# Substitutions in a nanobody against MLP-like protein 328

The target is MLP-like protein 328 from Arabidopsis thaliana.

Target sequence: MATSGTYVTEVPLKGSAEKHYKRWRSENHLFPDAIGHHIQGVTIHDGEWDSHGAIKIWNYTCDGKPEVFKERREIDDENMAVTFRGLEGHVMEQLKVYDVIFQFIQKSPDDIICKITMIWEKQNDDMPEPSNYMKFVKSLAADMDDHVLKA

Starting nanobody, numbered sequentially along the chain: QWQLVESGGGLVQAGGSLRLSCTASGFTEDEDNVGWYRQTAGNEREWVAFIQEEDITKYADSVKGRFTISRDNAKNTVYLQMNSLKPEDTAVYYCATTDGRPGAYMSYWGQGTPVTVSS

Predicted structure:
């Protein structure tokens, strides 16, 4: 099994890439009301909701298990991409590198792609690859789609 | 190590009420984030309700308005008051929490308490 790697996937979404990007970039406080079965809470540890370099804490359920995750985000407005850099949490017991990039790309007036890139490195050779976390973040993007609708 | 014990499950008629309890013991009294989950046969556990610091509460859409999560810190106990129960609420109910710091993040579960809602 590989000790480090990069997963890439594309999630087809509807509507405006800018509105989807804004949700992930600046409006994480809306996640519990929108996709509460995945994300039960998001809080600011440092910075503001829309700040480059802000640190946020996520309470979520993955594979039926409650977890916590602390990340510092990087904002790339030119490419409509936000990167969550893993700092602490259950996932960081498994991985020493865990960076997730969400990029929103307008394909046609009503069709977009969320390109998800996950850069990872295991804590040690005995740890599993993070395919379950890739499945989880794909489901977040897919389920958020209805809640960013055409508004 | 945390030890979580659920109680209060049983058989109830549709439209009825039950109150579940989750009592914690061990070194995790400082952790304020507790969730209730439920599981039917052949499915993953599904989140039901969550209570955070300062008693901020969140609920799954399927239970909003019917279930209430609350806490009594003096007893290290979290409650799930379940009203207007439906057959679809039939499941084994688990309480769960996370506890940790860098190098020691853990998820903790009770053994579950079964709830059956008959029509």
């Amino acid at each position: 099994m590989a000790t480090s790697g990069t997963y890439v996937t594309e999630v087809p979404l509807k509507g405006s890439a800018e509105k989807h990007y804004k949700r992930w970039r600046s409006e994480n406080h809306l996640f519990p009301d929108a996709i509460g079965h995945h994300i039960q809470g998001v809080t600011i540890h440092d910075g503001e909701w829309d700040s480059h370099g802000a640190i946020k804490i996520w309470n979520y359920t993955c594979d039926g298990k409650p977890e916590v995750f602390k990340e510092r985000r990087e904002i790339d407005d030119e490419n409509m991409a936000v990167t969550f850099r893993g700092l602490e949490g259950h996932v960081m017991e498994q991985l020493k590198v865990y960076d997730v990039i969400f990029q929103f790309i307008q394909k046609s007036p009503d069709d977009i792609i969320c390109k998800i890139t996950m850069i990872w490195e295991k804590q040690n050779d005995d740890m599993p690859e993070p395919s379950n976390y890739m499945k989880f973040v794909k489901s977040l993007a897919a389920d958020m789609d209805d809640h960013v609708l055409k508004a | 190590q945390w030890q979580l014990v659920e109680s209060g499950g049983g058989l109830v008629q549709a439209g009825g009420s039950l109150r579940l309890s989750c009592t914690a013991s061990g070194f995790t009294e400082d952790e304020d984030n507790v969730g209730w989950y439920r599981q039917t046969a052949g499915n993953e556990r599904e989140w039901v309700a969550f209570i955070q610091e300062e008693d901020i509460t969140k609920y799954a859409d399927s239970v909003k308005g019917r279930f209430t999560i609350s806490r009594d810190n003096a007893k290290n106990t979290v409650y799930l008051q379940m009203n207007s129960l439906k057959p679809e609420d039939t499941a084994v109910y688990y309480c769960a929490t996370t506890d940790g710091r860098p190098g020691a993040y853990m998820s903790y579960w009770g053994q579950g308490t079964p709830v059956t809602v008959s029509s």

Every structure and binding outcome here is a computed prediction, and none has been measured.

## F to T at position 50

The first mutant carries F to T at position 50. Predicted verdict: loss. In the starting design, our first reference, F50 of CDR2 rests against the target's strand residues Q40 and N59. With threonine, the binder has no reliable placement on the target. A small polar side chain probably cannot cover the surface that the aromatic ring does.

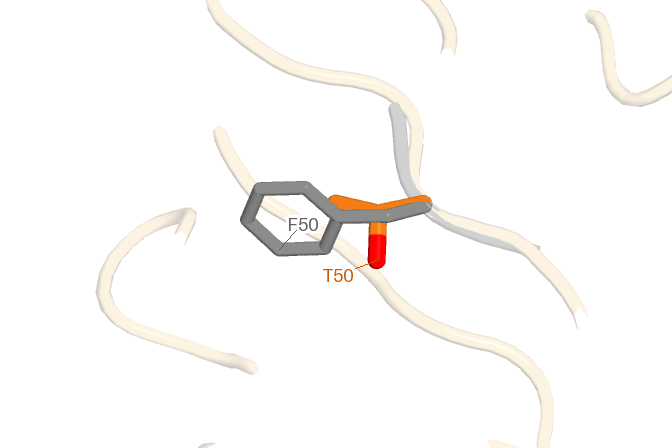
F to T at position 50, with the old binder overlaid on the new pose, the old side chain gray and the new orange; target residues, blue in close-ups, are too distant to draw. Throughout, dashed lines are the polar contacts of just the one model drawn; the discussion ignores those that don't recur across predictions.

## T to M at position 97

Let's talk about T to M at position 97. It is predicted to hurt binding. T97 of CDR3 only grazes target P66, yet methionine leaves the whole binding arrangement uncertain. So slight a contact does not explain the loss; perhaps the longer side chain disturbs the base of the loop.

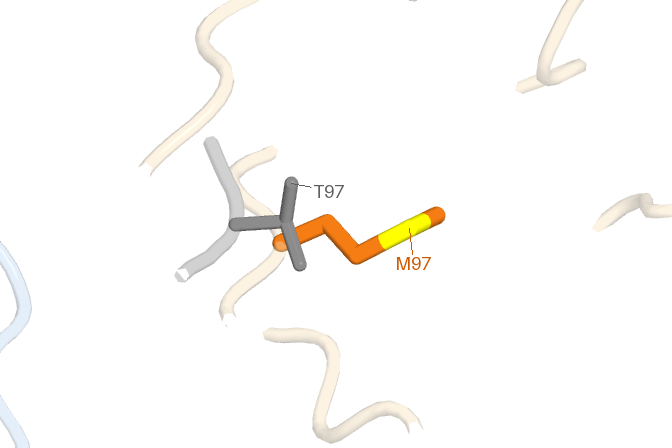
T to M at position 97, with no target residue near enough to draw.

## K to R at position 58

K to R at position 58: a large predicted improvement. Both versions of this CDR2 residue lie against target P32, but arginine adds a salt bridge to neighbouring D33. The charge is the same, so the likely advantage is arginine's longer reach and broad guanidinium group, which pairs well with a carboxylate.

The gain comes even though binder T98, S107 and W109 lose contacts with target E67, H90 and G64, respectively. This mutant becomes the reference.

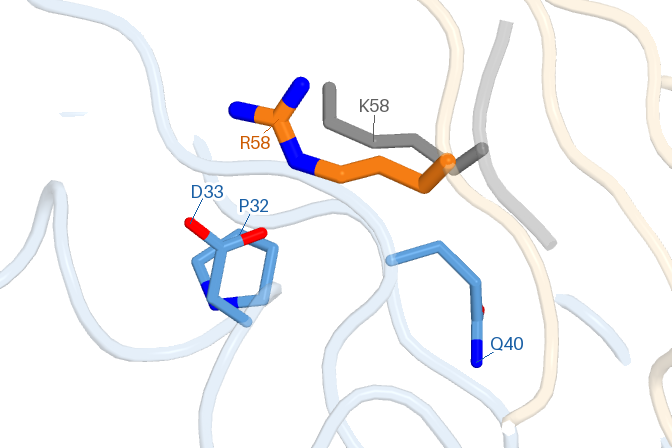
K to R at position 58, with target P32, D33 and Q40.

## D to Y at position 99

Binding-wise, the mutant with D to Y at position 99 is predicted to be about unchanged. Neither residue keeps a stable contact with the target from this CDR3 position. Contacts appear elsewhere, including a hydrogen bond from binder N33 to target N59, but bring no clear benefit. The reference keeps D99.

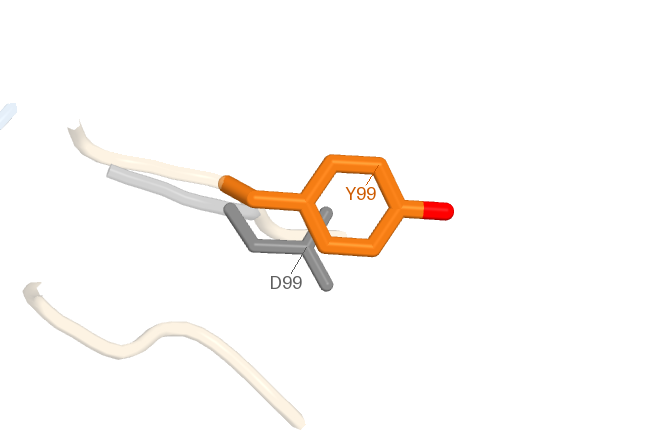
D to Y at position 99, with no target residue in drawing range.

## S to V at position 107

Next is S to V at position 107. Predicted verdict: slight gain. S107 of CDR3 touches target P66 and hydrogen-bonds to its backbone. Valine gives up the bond but keeps the packing, and its nonpolar surface may suit the proline ring a little better. The reference now carries R58 and V107.

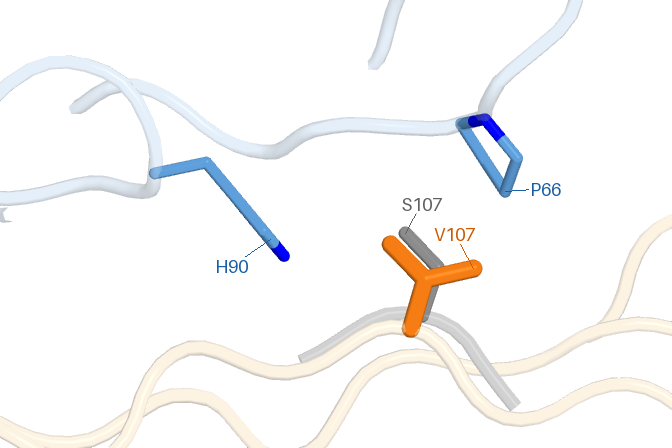
S to V at position 107, with target P66 and H90.

## E to N at position 53 and T to I at position 98

Let's consider E to N at position 53 together with T to I at position 98. The pair leaves predicted binding about the same. Position 53, in CDR2, has no lasting target contact either way. In CDR3, I98 keeps threonine's contacts with target P66 and H90 and adds E67, while binder A104 and Y105 gain backbone hydrogen bonds to target E93 and H90.

More contacts need not mean a better design, and this mutant cannot separate the two substitutions. Neither is kept.

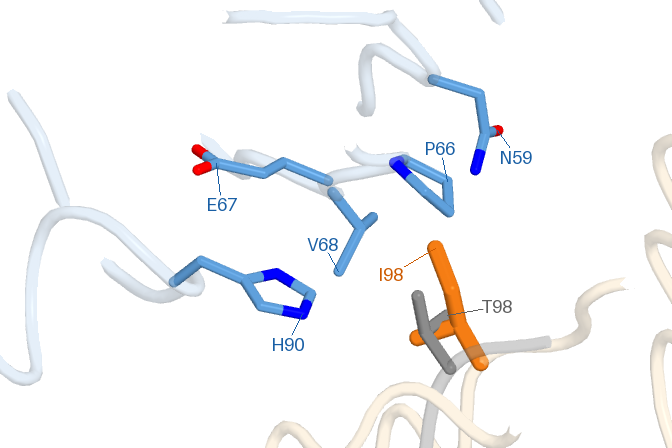
T to I at position 98, with target N59, P66, E67, V68 and H90.

## E to G at position 54 and G to F at position 100

E to G at position 54 with G to F at position 100: a slight predicted impairment. Position 54, in CDR2, stays out of regular contact with the target. In CDR3, F100 reaches target I57, V68, K70 and E88, where glycine has no consistent partner, while binder Y105 loses its contact with V68.

The new ring may compete with Y105, or the new glycine may loosen CDR2, but neither can be singled out. The reference stands.

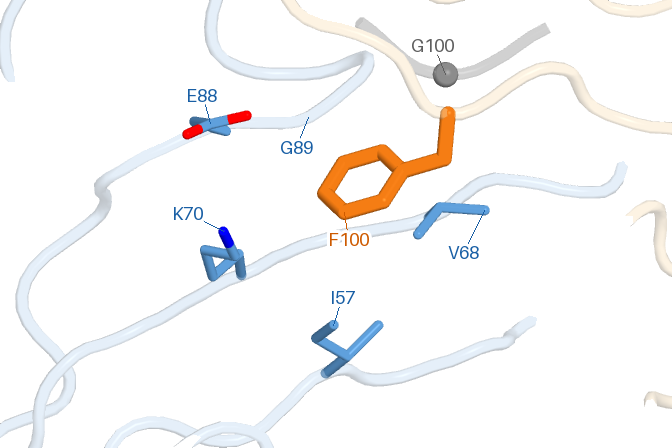
G to F at position 100, with target I57, V68, K70, E88 and G89.

## Q to I at position 52

In predicted binding, the mutant with Q to I at position 52 is severely impaired. Q52 of CDR2 only brushes target G41 and T43, but with isoleucine no dependable complex emerges. These light contacts do not account for so large a loss. Possibly a branched, nonpolar side chain fits poorly beside this polar strand or reshapes CDR2.

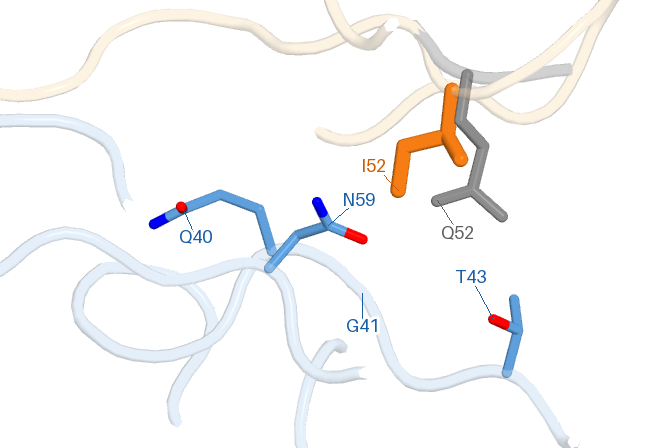
Q to I at position 52, with target Q40, G41, T43 and N59.

## P to G at position 102

Now take P to G at position 102. Predicted verdict: neutral. P102 of CDR3 has only a glancing contact with target E88. Glycine loses it, while binder T98 gains a backbone hydrogen bond to target H90. Proline's rigidity seems to matter little here, and the reference stays as it is.

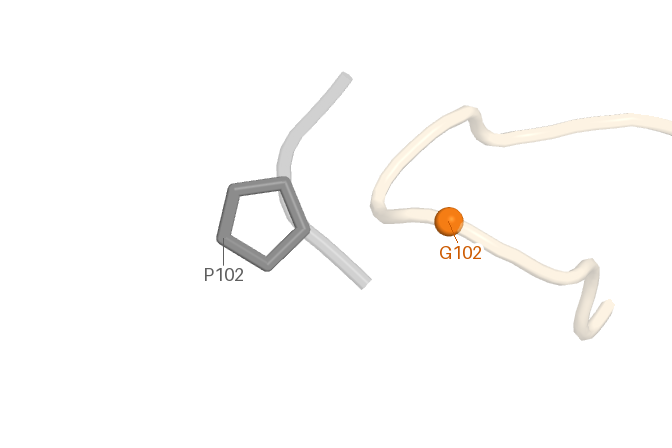
P to G at position 102, with the old binder overlaid on the new pose and no target residue close enough to draw.

## Y to F at position 105

Let's talk about Y to F at position 105. It is expected to weaken binding. Y105 of CDR3 lies across target V68, E88, G89, H90 and E93 and hydrogen-bonds to E88. Phenylalanine lacks only the hydroxyl, yet loses both that bond and the packing against V68 and E88. This suggests that the hydroxyl holds the whole ring in place.

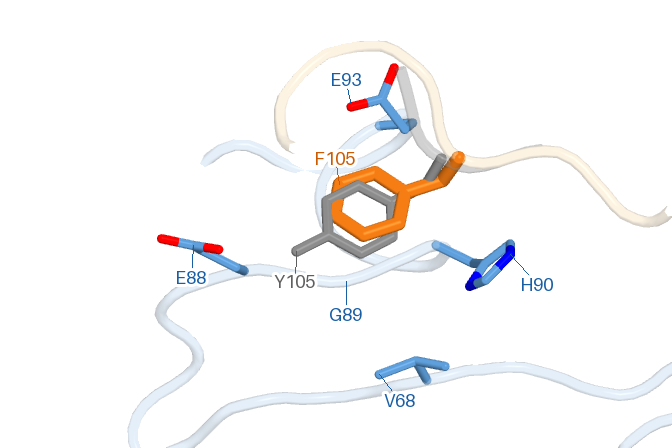
Y to F at position 105, with target V68, E88, G89, H90 and E93.

## G to K at position 103

G to K at position 103: a predicted impairment. G103 of CDR3 hydrogen-bonds through its backbone to target E93. Lysine makes a salt bridge to E93 instead, and binder Y105 loses its packing on that residue. Opposite charges attract, but glycine may allow a loop shape that is worth more than an exposed ion pair.

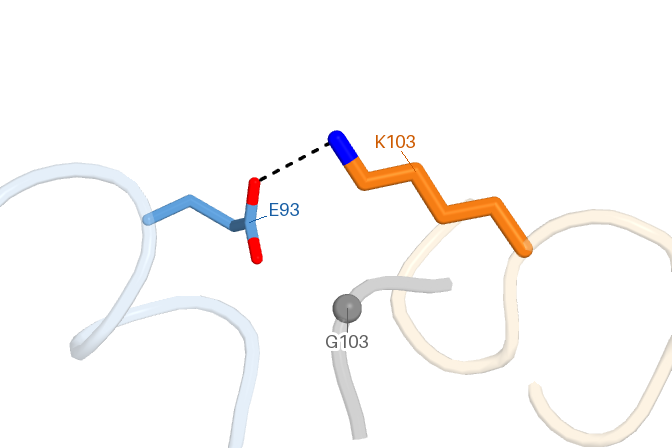
G to K at position 103, with target E93 and the old binder overlaid on the new pose.

## T to I at position 98

Binding-wise, the mutant with T to I at position 98 alone is predicted to be impaired. T98 touches target P66 and H90, whereas I98 here keeps only P66. Binder V107 picks up H90, but Y105 loses target E93.

The same substitution is roughly neutral alongside N53, where it retains the H90 contact. Its cost therefore seems to depend on context, perhaps on how CDR3 settles. T98 stays.

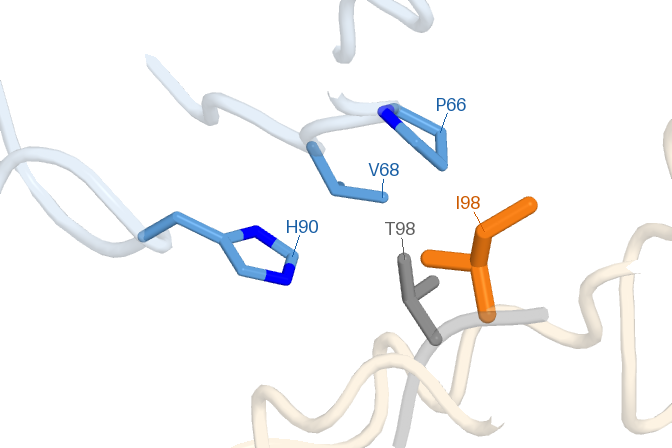
T to I at position 98, with target P66, V68 and H90.

## A to K at position 104

Next comes A to K at position 104. Predicted verdict: loss. A104 of CDR3 just reaches target E93, and lysine finds no stable partner despite that nearby acid. Binder E44 and Y105 also lose packing against target D63 and V68, respectively, so the long side chain may shift how the binder sits.

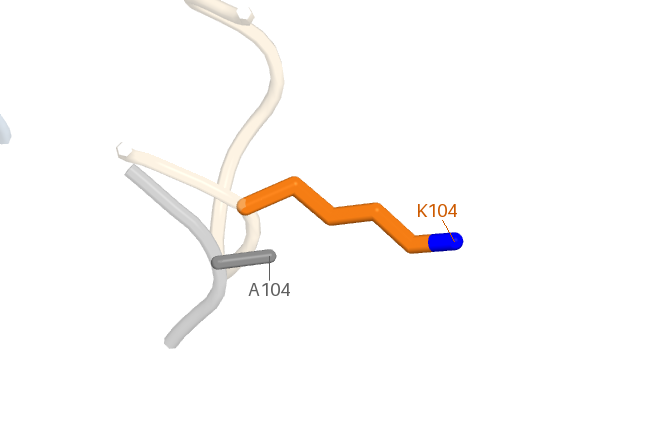
A to K at position 104, with no target residue near enough to draw.

## E to D at position 54 and D to G at position 55

Let's look at E to D at position 54 with D to G at position 55. The pair is predicted to help binding. Neither CDR2 position holds a target contact before or after, so contacts do not explain the gain. Removing a negative charge might ease repulsion from an acidic site, or glycine might relax the turn, but neither substitution is tested alone. Both join the reference.

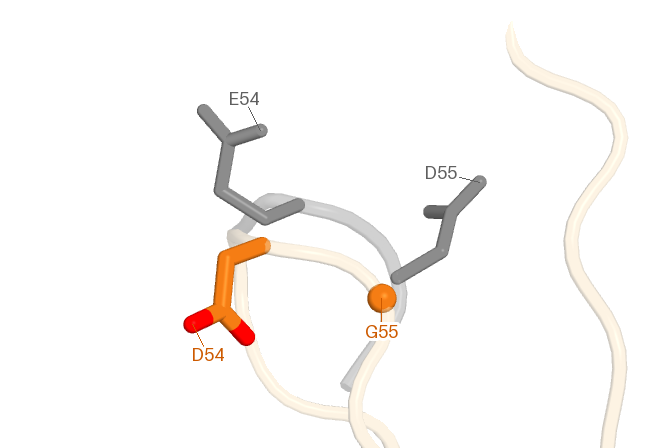
E to D at position 54 and D to G at position 55, with no target residue in drawing range.

## R to N at position 58

R to N at position 58: a predicted impairment. Asparagine still lies against target P32 and adds a hydrogen bond to its backbone, but the salt bridge to D33 disappears. Binder T98 and Y105 also lose some packing. Of lysine, arginine and asparagine, only arginine makes the bridge, which probably explains its advantage. R58 stays.

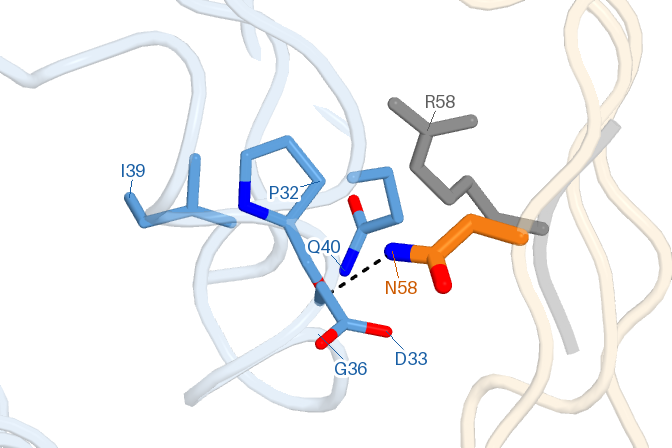
R to N at position 58, with target P32, D33, G36, I39 and Q40.

## The resulting design and what the target wants

The best design combines D54, G55, R58 and V107. It is predicted to bind far better than the start, with moderate confidence in the modelled interface.

Final sequence: QWQLVESGGGLVQAGGSLRLSCTASGFTEDEDNVGWYRQTAGNEREWVAFIQEDGITRYADSVKGRFTISRDNAKNTVYLQMNSLKPEDTAVYYCATTDGRPGAYMVYWGQGTPVTVSS

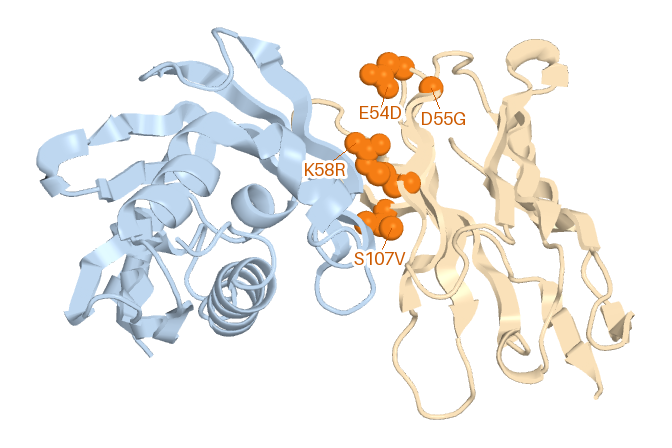
The whole final complex, with the target pale blue, the binder pale orange and side chains that differ from the start as orange spheres.

The predictions favor arginine at binder position 58 to pair with target D33, phenylalanine at 50 to cover target Q40 and N59, and tyrosine at 105 to bond with target E88 and lie across G89, H90 and E93. Around target P66, they favor threonine at 98 and, slightly, valine at 107. Away from direct contact, they prefer D54 and G55 as a pair.

Binder N33 hydrogen-bonds to target N59. From the framework, Y37 meets target T61 and P66, E44 meets D63 and G64, W47 meets G36, H37 and Q40, and W109 meets K65 and P66. These binder positions are never varied, so their preferences remain open.

The predictions argue against lysine at 103 or 104, despite the nearby target E93, and against methionine at 97 or especially isoleucine at 52. Even a residue that hardly touches the target can be costly to replace.